The starting design was an antibody Fv directed at the galactitol-specific phosphotransferase enzyme IIB component, from the Terrabacteria group. All structures and outcomes here were computed by predicting each complex and assessing its interface; none was measured.

Target sequence: MKKQIIVACGGGIATSTIIASKVEKILEDNKIDASIIQCRVSEIDSHKDNADLIISSANLKKDYGVPVLQAISFISGVGVEETRKKIIEILKK

Starting design: VH: QVQLVQSGAEVKKPGSSVKVSCKASGGFFGYDVINWVRQAPGQGLEWMGGIELMYGYTNYAQKFQGRVTITADKSTSTAYMELSSLRSEDTAVYYCARLGFSEETGKLMGMVWGQGTTVTVSS VL: QSVLTQPPSASGTPGQRVTISCSGSSSNIGFINVNWYQQLPGTAPKLLIYDYNKRPSGVPDRFSGSKSGTSASLAISGLQSEDEADYYCAALDVNKDEWVFGGGIKLTVL

Predicted complex (target, then binder):
């Protein structure tokens, strides 16, 4: 079935757009069938019931019942390959 | 008051290596990145690479790939940059610069710089 | 050549407002990660502006930043003689995963 990824930003949408762009390339390169929902952290609970992964640059402290990944590397430029590997691992389970 | 204190000036011969240290007085923590940026005399700033402090992952500018190695020692809160196969055009001031993050918002906080280390490469 | 383009110099007189520009592309300045650094002669760069318009503690509010599309600007109002320095814009290039700088702009206070 099609996977669903939430990309969430603590301070606004612009950072999540960078993360979503990186995730879209990962999905394409690895032939993973998934959709991306961009939202604010405060909106995650509205979308989480169908989500397979939550990604944010912020440290999300709440337990959403879904894997959570902090992807700061996509905006710092260091650790990008390691973050890609983690995303692929989670989505191919 | 957080400060980055770098090792002293070095004079090197072509073909040798240099290793510059950068100690963080406030310690190493979180996903902060220690970047290395150089500035040749009368020239602009050039990013060489960086190391993130949580897991020790590195990234290098393509120009320096294969010649630069960046490491960190959490126990001493010190990062290192080693540049090998030195040439005269590697004469520059080498800066370390700490890029921090707001854990709450996940936003970048900009770079805070060390004092710089002058490396002179001459015969 | 620098990935980010800045004019080589600018000038102003004490008390005036000066604007310093920086041009990039959709893979760098087109996102919110533009930073500005001041470098006084013989010293390390100092952070003036992060996240295109945020001032760190200790930077006076006469320094302000903005961006539009793939260009960014640093404005200095109430110009003072100690503002004579080189000014660099910086951004992460998300296609290269590398930090890129402007060539620097020398500001002279006349």
């Amino acid at each position: 079935m099609k996977k669903q990824i939430i990309v969430a930003c603590g301070g606004g949408i612009a950072t999540s757009t960078i993360i979503a762009s990186k995730v879209e390339k990962i999905l394409e390169d690895n032939k993973i069938d998934a959709s991306i929902i961009q939202c604010r952290v405060s909106e995650i609970d509205s979308h989480k019931d169908n989500a397979d992964l939550i990604i944010s640059s912020a440290n999300l402290k709440k337990d959403y019942g879904v894997p959570v990944l902090q992807a700061i590397s996509f905006i710092s430029g260091v650790g990008v390959e390691e973050t890609r590997k983690k995303i692929i691992e989670i989505l191919k389970k | 008051q957080v400060q980055l204190v770098q090792s002293g000036a070095e004079v090197k011969k072509p073909g040798s290596s240099v290793k510059v240290s950068c100690k963080a007085s406030g310690g190493f923590f979180g996903y902060d990145v220690i970047n290395w940026v150089r500035q040749a005399p009368g020239q602009g700033l050039e990013w060489m690479g960086g190391i993130e402090l949580m897991y020790g992952y590195t990234n290098y500018a393509q120009k320096f790939q294969g010649r630069v190695t960046i490491t960190a020692d959490k126990s001493t809160s010190t990062a290192y940059m080693e540049l090998s196969s030195l040439r005269s055009e590697d004469t520059a001031v080498y800066y370390c610069a700490r890029l921090g993050f707001s854990e709450e918002t996940g936003k970048l906080m900009g770079m805070v710089w060390g004092q710089g280390t002058t490396v002179t490469v001459s015969s | 050549q620098s990935v980010l383009t800045q004019p080589p110099s600018a000038s102003g007189t004490p008390g005036q407002r000066v604007t310093i520009s920086c041009s990039g592309s959709s893979s760098n300045i087109g996102f919110i990660n533009v930073n500005w650094y001041q470098q006084l002669p013989g010293t390390a760069p100092k952070l003036l502006i992060y996240d295109y318009n945020k001032r760190p503690s200790g930077v006076p509010d006469r320094f302000s930043g903005s961006k539009s599309g793939t260009s960014a600007s640093l404005a200095i109002s109430g110009l003072q003689s100690e503002d004579e320095a080189d000014y660099y814009c910086a951004a992460l290039d998300v296609n290269k995963d590398e930090w890129v700088f402007g060539g620097g702009i020398k500001l002279t206070v006349l």

Numbering runs sequentially along each chain, and antibody residues are marked VH or VL.

The two chains closed around target Ile72 to Gly79, a short helix and the loop after it. VH Tyr31, Leu99, Phe101 and Leu108 covered the helix, while VH Val33, Glu52 and Asn59 surrounded target Val78. VH Asn59 and VL Trp99 hydrogen-bonded to the backbones of target Gly77 and Ser76, respectively. On one flank, CDR-H3 reached the target loops holding Gly11 and Ser57. On the other, VL Phe31 rested on target Ile18 and VL Asp97 formed a salt bridge with target Lys22.

## Mutant 1: VH p.Phe101Tyr

This substitution added a hydroxyl to a CDR-H3 ring that lay against target Ile72. It was predicted to be tolerated, with no clear gain, and the starting design remained the current lead. The tyrosine kept that contact and also touched target Ser57, but formed no hydrogen bond to the target, which may explain the lack of benefit.

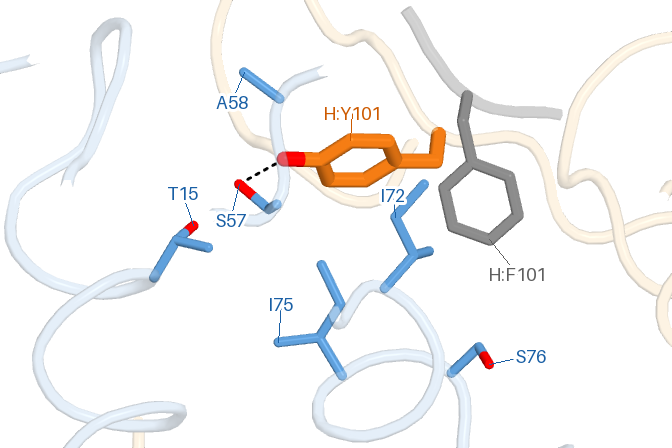
VH p.Phe101Tyr near target Ser57, Ala58 and Ile72, with the old side chain gray, the new one orange and target residues blue. Dashes in these pictures mark polar contacts in a single prediction; a bond that most other predictions lack is treated as absent in the text.

## Mutant 2: VH p.Ser102Asp

VH Ser102, in CDR-H3, had no consistent contact with the target. Aspartate there was predicted to be advantageous and entered the current lead. It made no lasting contact either, so direct interactions did not explain the gain; an effect on loop shape or charge is possible.

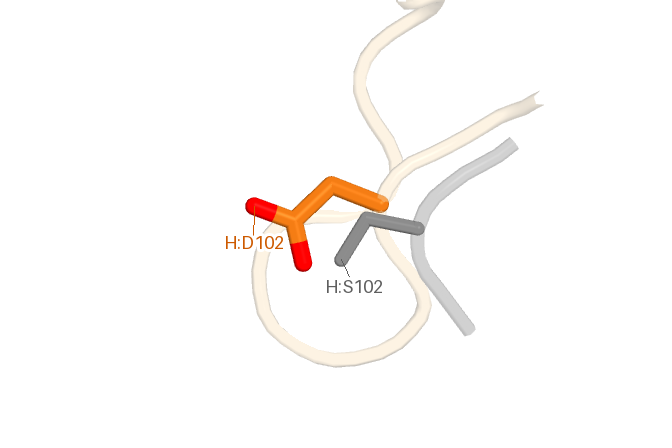
VH p.Ser102Asp, with no target residue near enough to be drawn.

## Mutant 3: VH p.Lys107Glu

This substitution reversed the charge of a CDR-H3 residue that only grazed target Gly11, Gly12 and Thr15. The change was predicted to be helpful and was carried forward with VH Asp102. The glutamate hydrogen-bonded to the backbone of target Gly12. Glycine-rich loops leading into a helix often offer backbone NH groups to anions, so a carboxylate probably suited this site better than an amine.

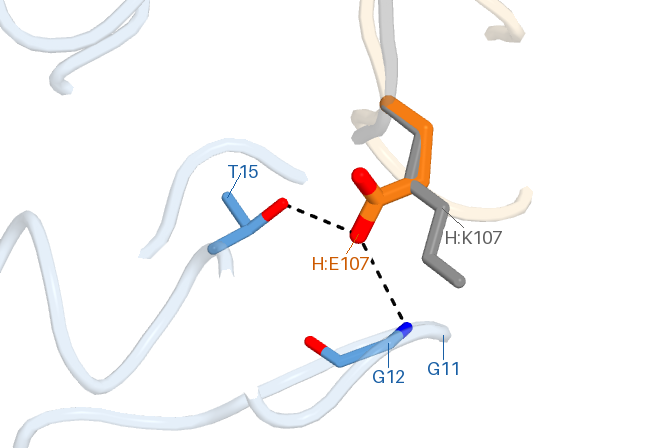
VH p.Lys107Glu beside target Gly11, Gly12 and Thr15.

## Mutant 4: VH p.Glu52Tyr

In CDR-H2, VH Glu52 rested against target Val78. Tyrosine was predicted to be severely damaging and was not kept. The ring touched target Ile72 as well as Val78, while VH Tyr31 lost contact with target Gln70. A broad, rigid side chain may have crowded the site and shifted its neighbours.

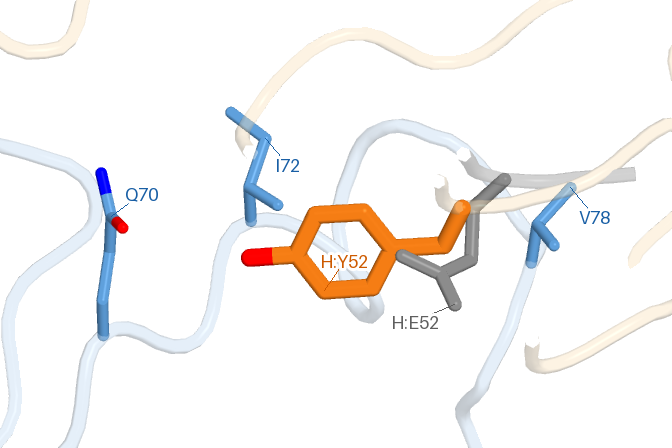
VH p.Glu52Tyr with target Gln70, Ile72 and Val78.

## Mutant 5: VH p.Asn59Leu

Leucine replaced the CDR-H2 asparagine that hydrogen-bonded to the backbone of target Gly77 and touched Val78. Relative to the current lead, this was predicted to be very harmful. The mutant could not be placed reliably on the target, leaving its contacts unknown. Leucine resembles asparagine in shape but lacks its amide, suggesting that the hydrogen bond mattered.

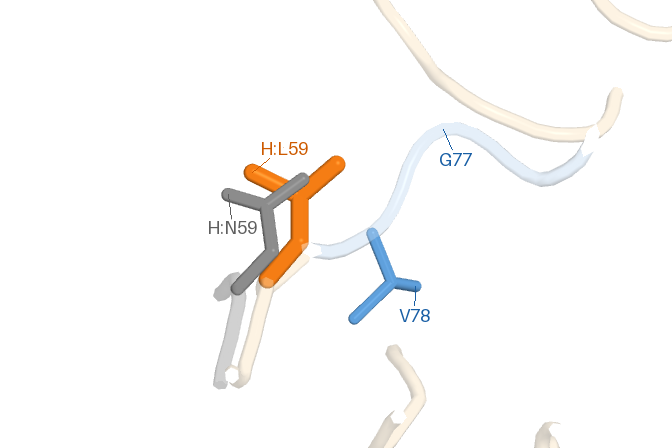
VH p.Asn59Leu near target Gly77 and Val78.

## Mutant 6: VH p.Asn59Phe

Here an aromatic ring took the place of the same amide beside target Gly77 and Val78. The substitution was predicted to be highly damaging and was dropped. No dependable binding arrangement emerged, though added bulk and a missing hydrogen-bonding group were plausible causes.

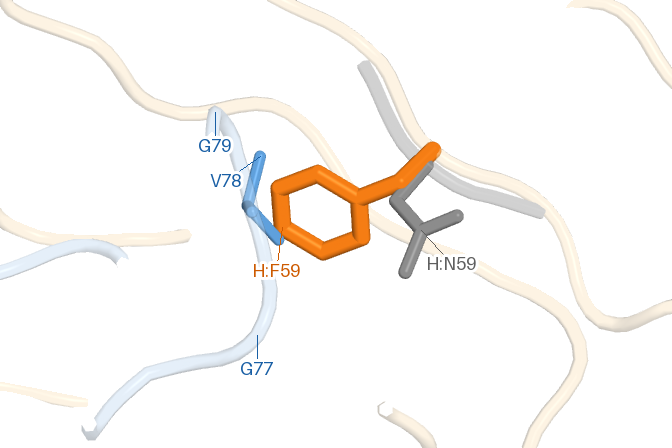
VH p.Asn59Phe laid onto the earlier design's pose, with target Gly77, Val78 and Gly79.

## Mutant 7: VH p.Tyr55Ile

VH Tyr55, in CDR-H2, made no persistent contact with the target. Isoleucine was predicted to be strongly harmful, so tyrosine stayed. The new residue also lacked a regular partner, while VH Phe101 gained contacts with target Ile75 and Ser76. These changes did not explain the penalty; the beta-branched side chain may have altered the shape of CDR-H2.

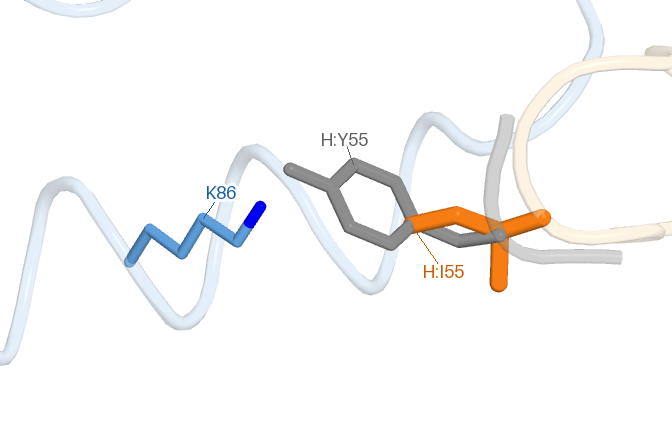
VH p.Tyr55Ile with target Lys86.

## Mutant 8: VH p.Asn59Asp

This substitution turned the amide that bonded to target Gly77 into a similarly sized carboxylate. It was predicted to be severely damaging and was set aside. Aspartate still touched target Val78, but bonded to the backbone of Gly79 instead of Gly77. VH Glu52 lost its contact with target Val78, as did VH Thr105 with target Gly11. A carboxylate cannot donate a hydrogen bond, and the switch of partner probably displaced the surrounding interface.

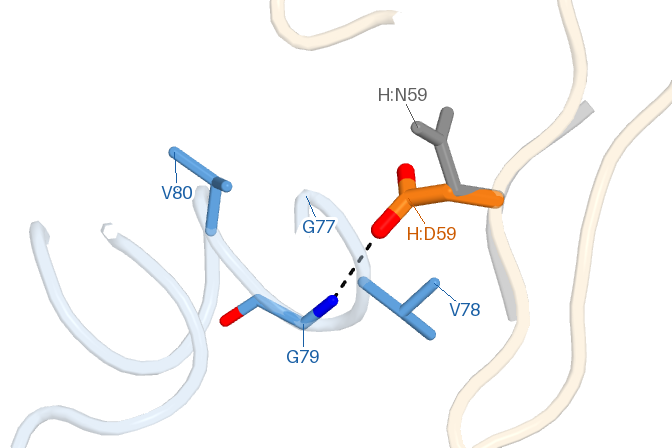
VH p.Asn59Asp beside target Gly77, Val78, Gly79 and Val80.

## Mutant 9: VH p.Tyr31His

In CDR-H1, VH Tyr31 lay against target Gln70 and Ile72. Histidine was predicted to be harmless, leaving the current lead unchanged. It kept the Ile72 contact and hydrogen-bonded to Gln70, while VH Glu103 lost a hydrogen bond to target Asn59. Gain and loss may have cancelled.

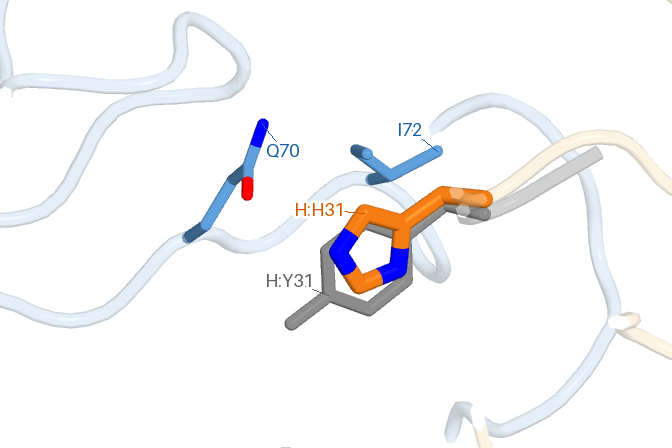
VH p.Tyr31His with target Gln70 and Ile72.

## Mutant 10: VL p.Ile32Ser

VL Ile32, in CDR-L1, touched target Ile18 in the current lead. Shortening it to serine was predicted to be tolerated, though the change was not adopted. Serine only brushed Ile18, suggesting that this hydrophobic contact contributed little.

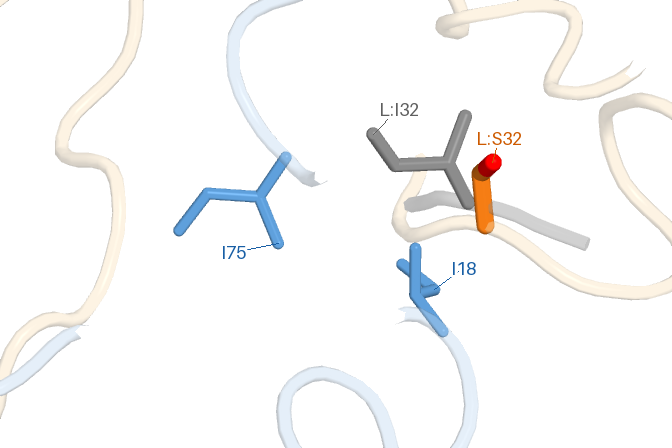
VL p.Ile32Ser near target Ile18 and Ile75.

## Mutant 11: VH p.Tyr31Arg

A flexible, positive side chain replaced the ring against target Gln70 and Ile72. The exchange was predicted to be harmless but brought no advantage, and tyrosine was retained. Arginine contacted only Ile72, so neither the ring nor the Gln70 contact appeared essential here.

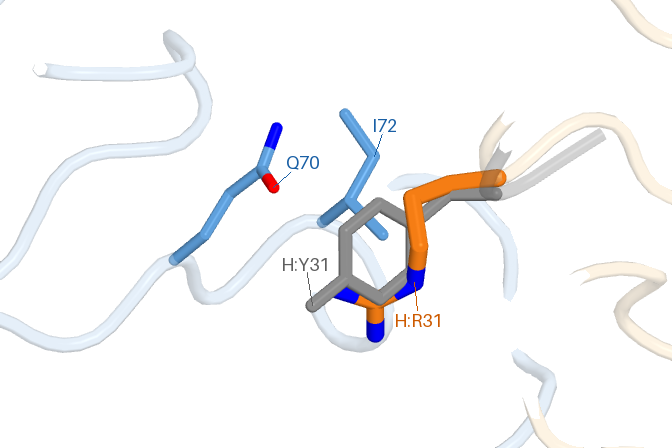
VH p.Tyr31Arg beside target Gln70 and Ile72.

## Mutant 12: VH p.Phe101Tyr

The ring on target Ile72 again received a hydroxyl, now alongside VH Asp102 and Glu107. In this setting the substitution was predicted to be advantageous, and it joined the current lead. Tyrosine stayed on Ile72 and hydrogen-bonded to target Gln70 and the backbones of target Ser57 and Asn59, although VH Thr105 lost contact with target Gly11. The new bonds probably supplied the benefit missing in mutant 1. One or both acidic substitutions may have positioned CDR-H3 to allow them.

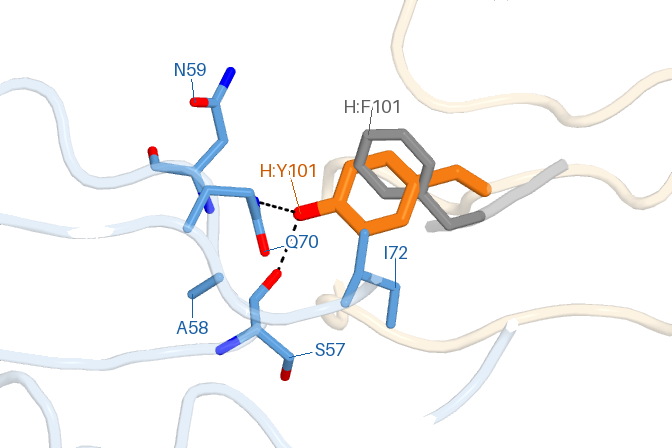
VH p.Phe101Tyr among target Ser57, Asn59, Gln70 and Ile72.

## Mutant 13: VH p.Leu108Phe

VH Leu108, in CDR-H3, sat against target Ile72, Ile75 and Ser76. Phenylalanine was predicted to be harmful and was not carried forward. It touched the same residues, but VH Tyr101 lost its bond to the backbone of target Asn59, while VH Tyr31 gained one to target Gln70. The larger ring may have pushed CDR-H3 out of its favored position.

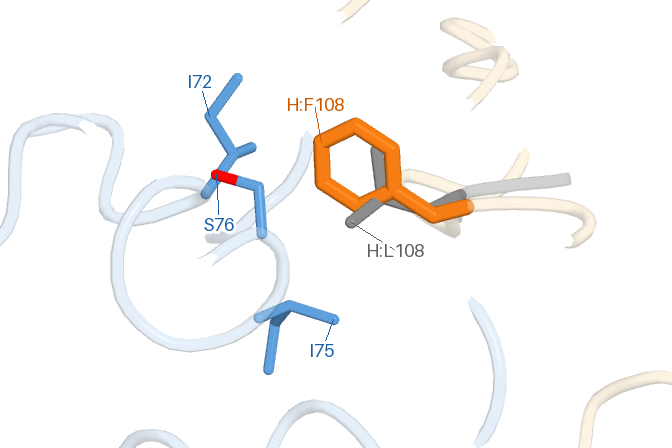
VH p.Leu108Phe with target Ile72, Ile75 and Ser76.

## Mutant 14: VH p.Glu107Asp

This substitution shortened the acid that bonded to the backbone of target Gly12. It was predicted to be tolerated, and the current lead kept glutamate. Aspartate bonded to target Thr15 instead, suggesting that the site could accommodate a carboxylate in more than one way.

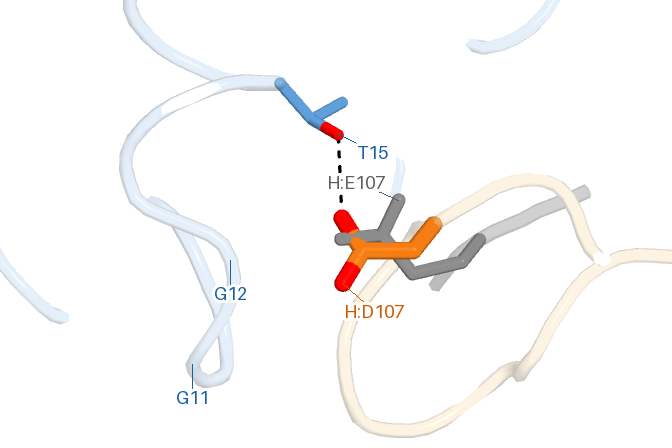
VH p.Glu107Asp near target Gly11, Gly12 and Thr15.

## Mutant 15: VH p.Asn59Tyr

Tyrosine replaced the asparagine contacting target Gly77 and Val78. The effect was predicted to be very damaging, so asparagine stayed. The modelled complex was too uncertain for contacts to be assigned. Presumably a hydroxyl at the end of a large ring could not reproduce the short amide's geometry.

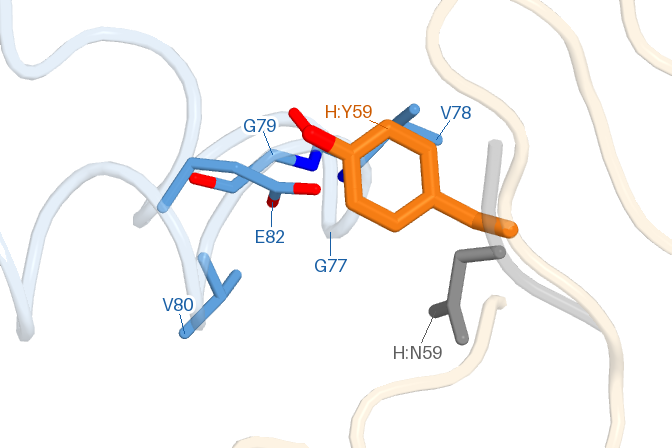
VH p.Asn59Tyr laid onto the earlier design's pose, near target Gly77 to Val80 and Glu82.

## Mutant 16: VH p.Glu52Met

Methionine removed the charge from the side chain resting on target Val78. This was predicted to be harmless, without displacing the current lead. The Val78 contact persisted. Taken with the tyrosine mutant, this suggested that a slim, flexible shape mattered more here than charge.

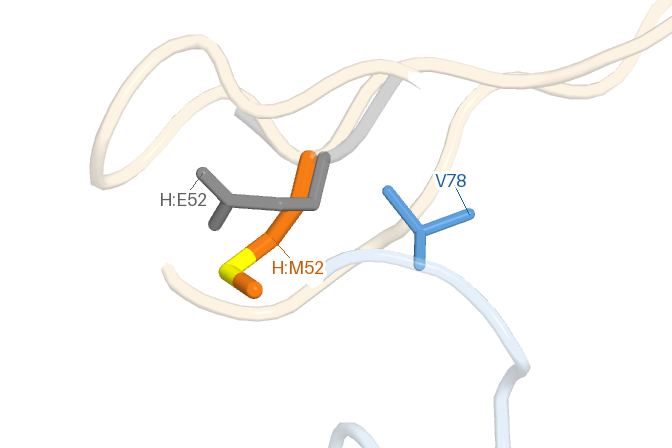
VH p.Glu52Met beside target Val78.

## The final design

Mutant 12 was the best design overall, carrying VH p.Phe101Tyr, p.Ser102Asp and p.Lys107Glu with VL unchanged. Together these were predicted to be highly advantageous over the start, and the interface was modelled with confidence.

Final sequence: VH: QVQLVQSGAEVKKPGSSVKVSCKASGGFFGYDVINWVRQAPGQGLEWMGGIELMYGYTNYAQKFQGRVTITADKSTSTAYMELSSLRSEDTAVYYCARLGYDEETGELMGMVWGQGTTVTVSS VL: QSVLTQPPSASGTPGQRVTISCSGSSSNIGFINVNWYQQLPGTAPKLLIYDYNKRPSGVPDRFSGSKSGTSASLAISGLQSEDEADYYCAALDVNKDEWVFGGGIKLTVL

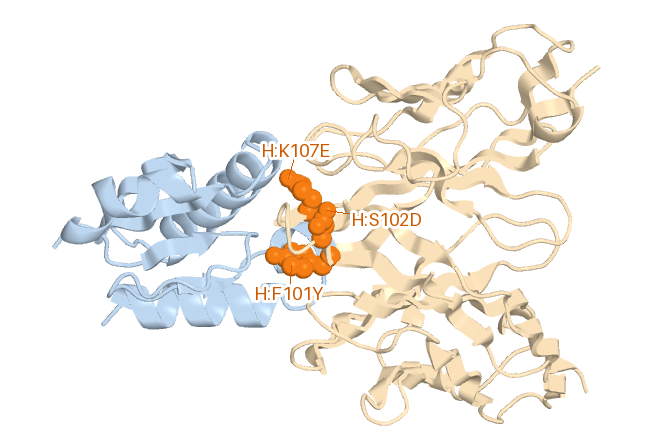
The whole final complex, with the target pale blue, the binder pale orange and side chains that differ from the start as orange spheres.

## What the target wants from a binder

The predictions favored packing around target Ile72, Ile75 and Val78, bordered by hydrogen bonds to exposed target backbone. Asparagine was strongly preferred at VH 59, facing target Gly77. In CDR-H3, they favored leucine at VH 108, either acid at VH 107 beside the glycine-rich loop, and aspartate at VH 102. With VH Asp102 and Glu107 present, tyrosine was preferred at VH 101, where it combined packing with hydrogen bonding. VL Leu92, Asp97 and Trp99 retained their contacts but were never varied.

There was predicted latitude at VH 31 for histidine or arginine, at VL 32 for serine, and at VH 52 for methionine. The predictions argued against replacing VH Asn59, introducing aromatic bulk at VH 52 or 108, or exchanging VH Tyr55 for isoleucine, even though that tyrosine had no consistent contact with the target.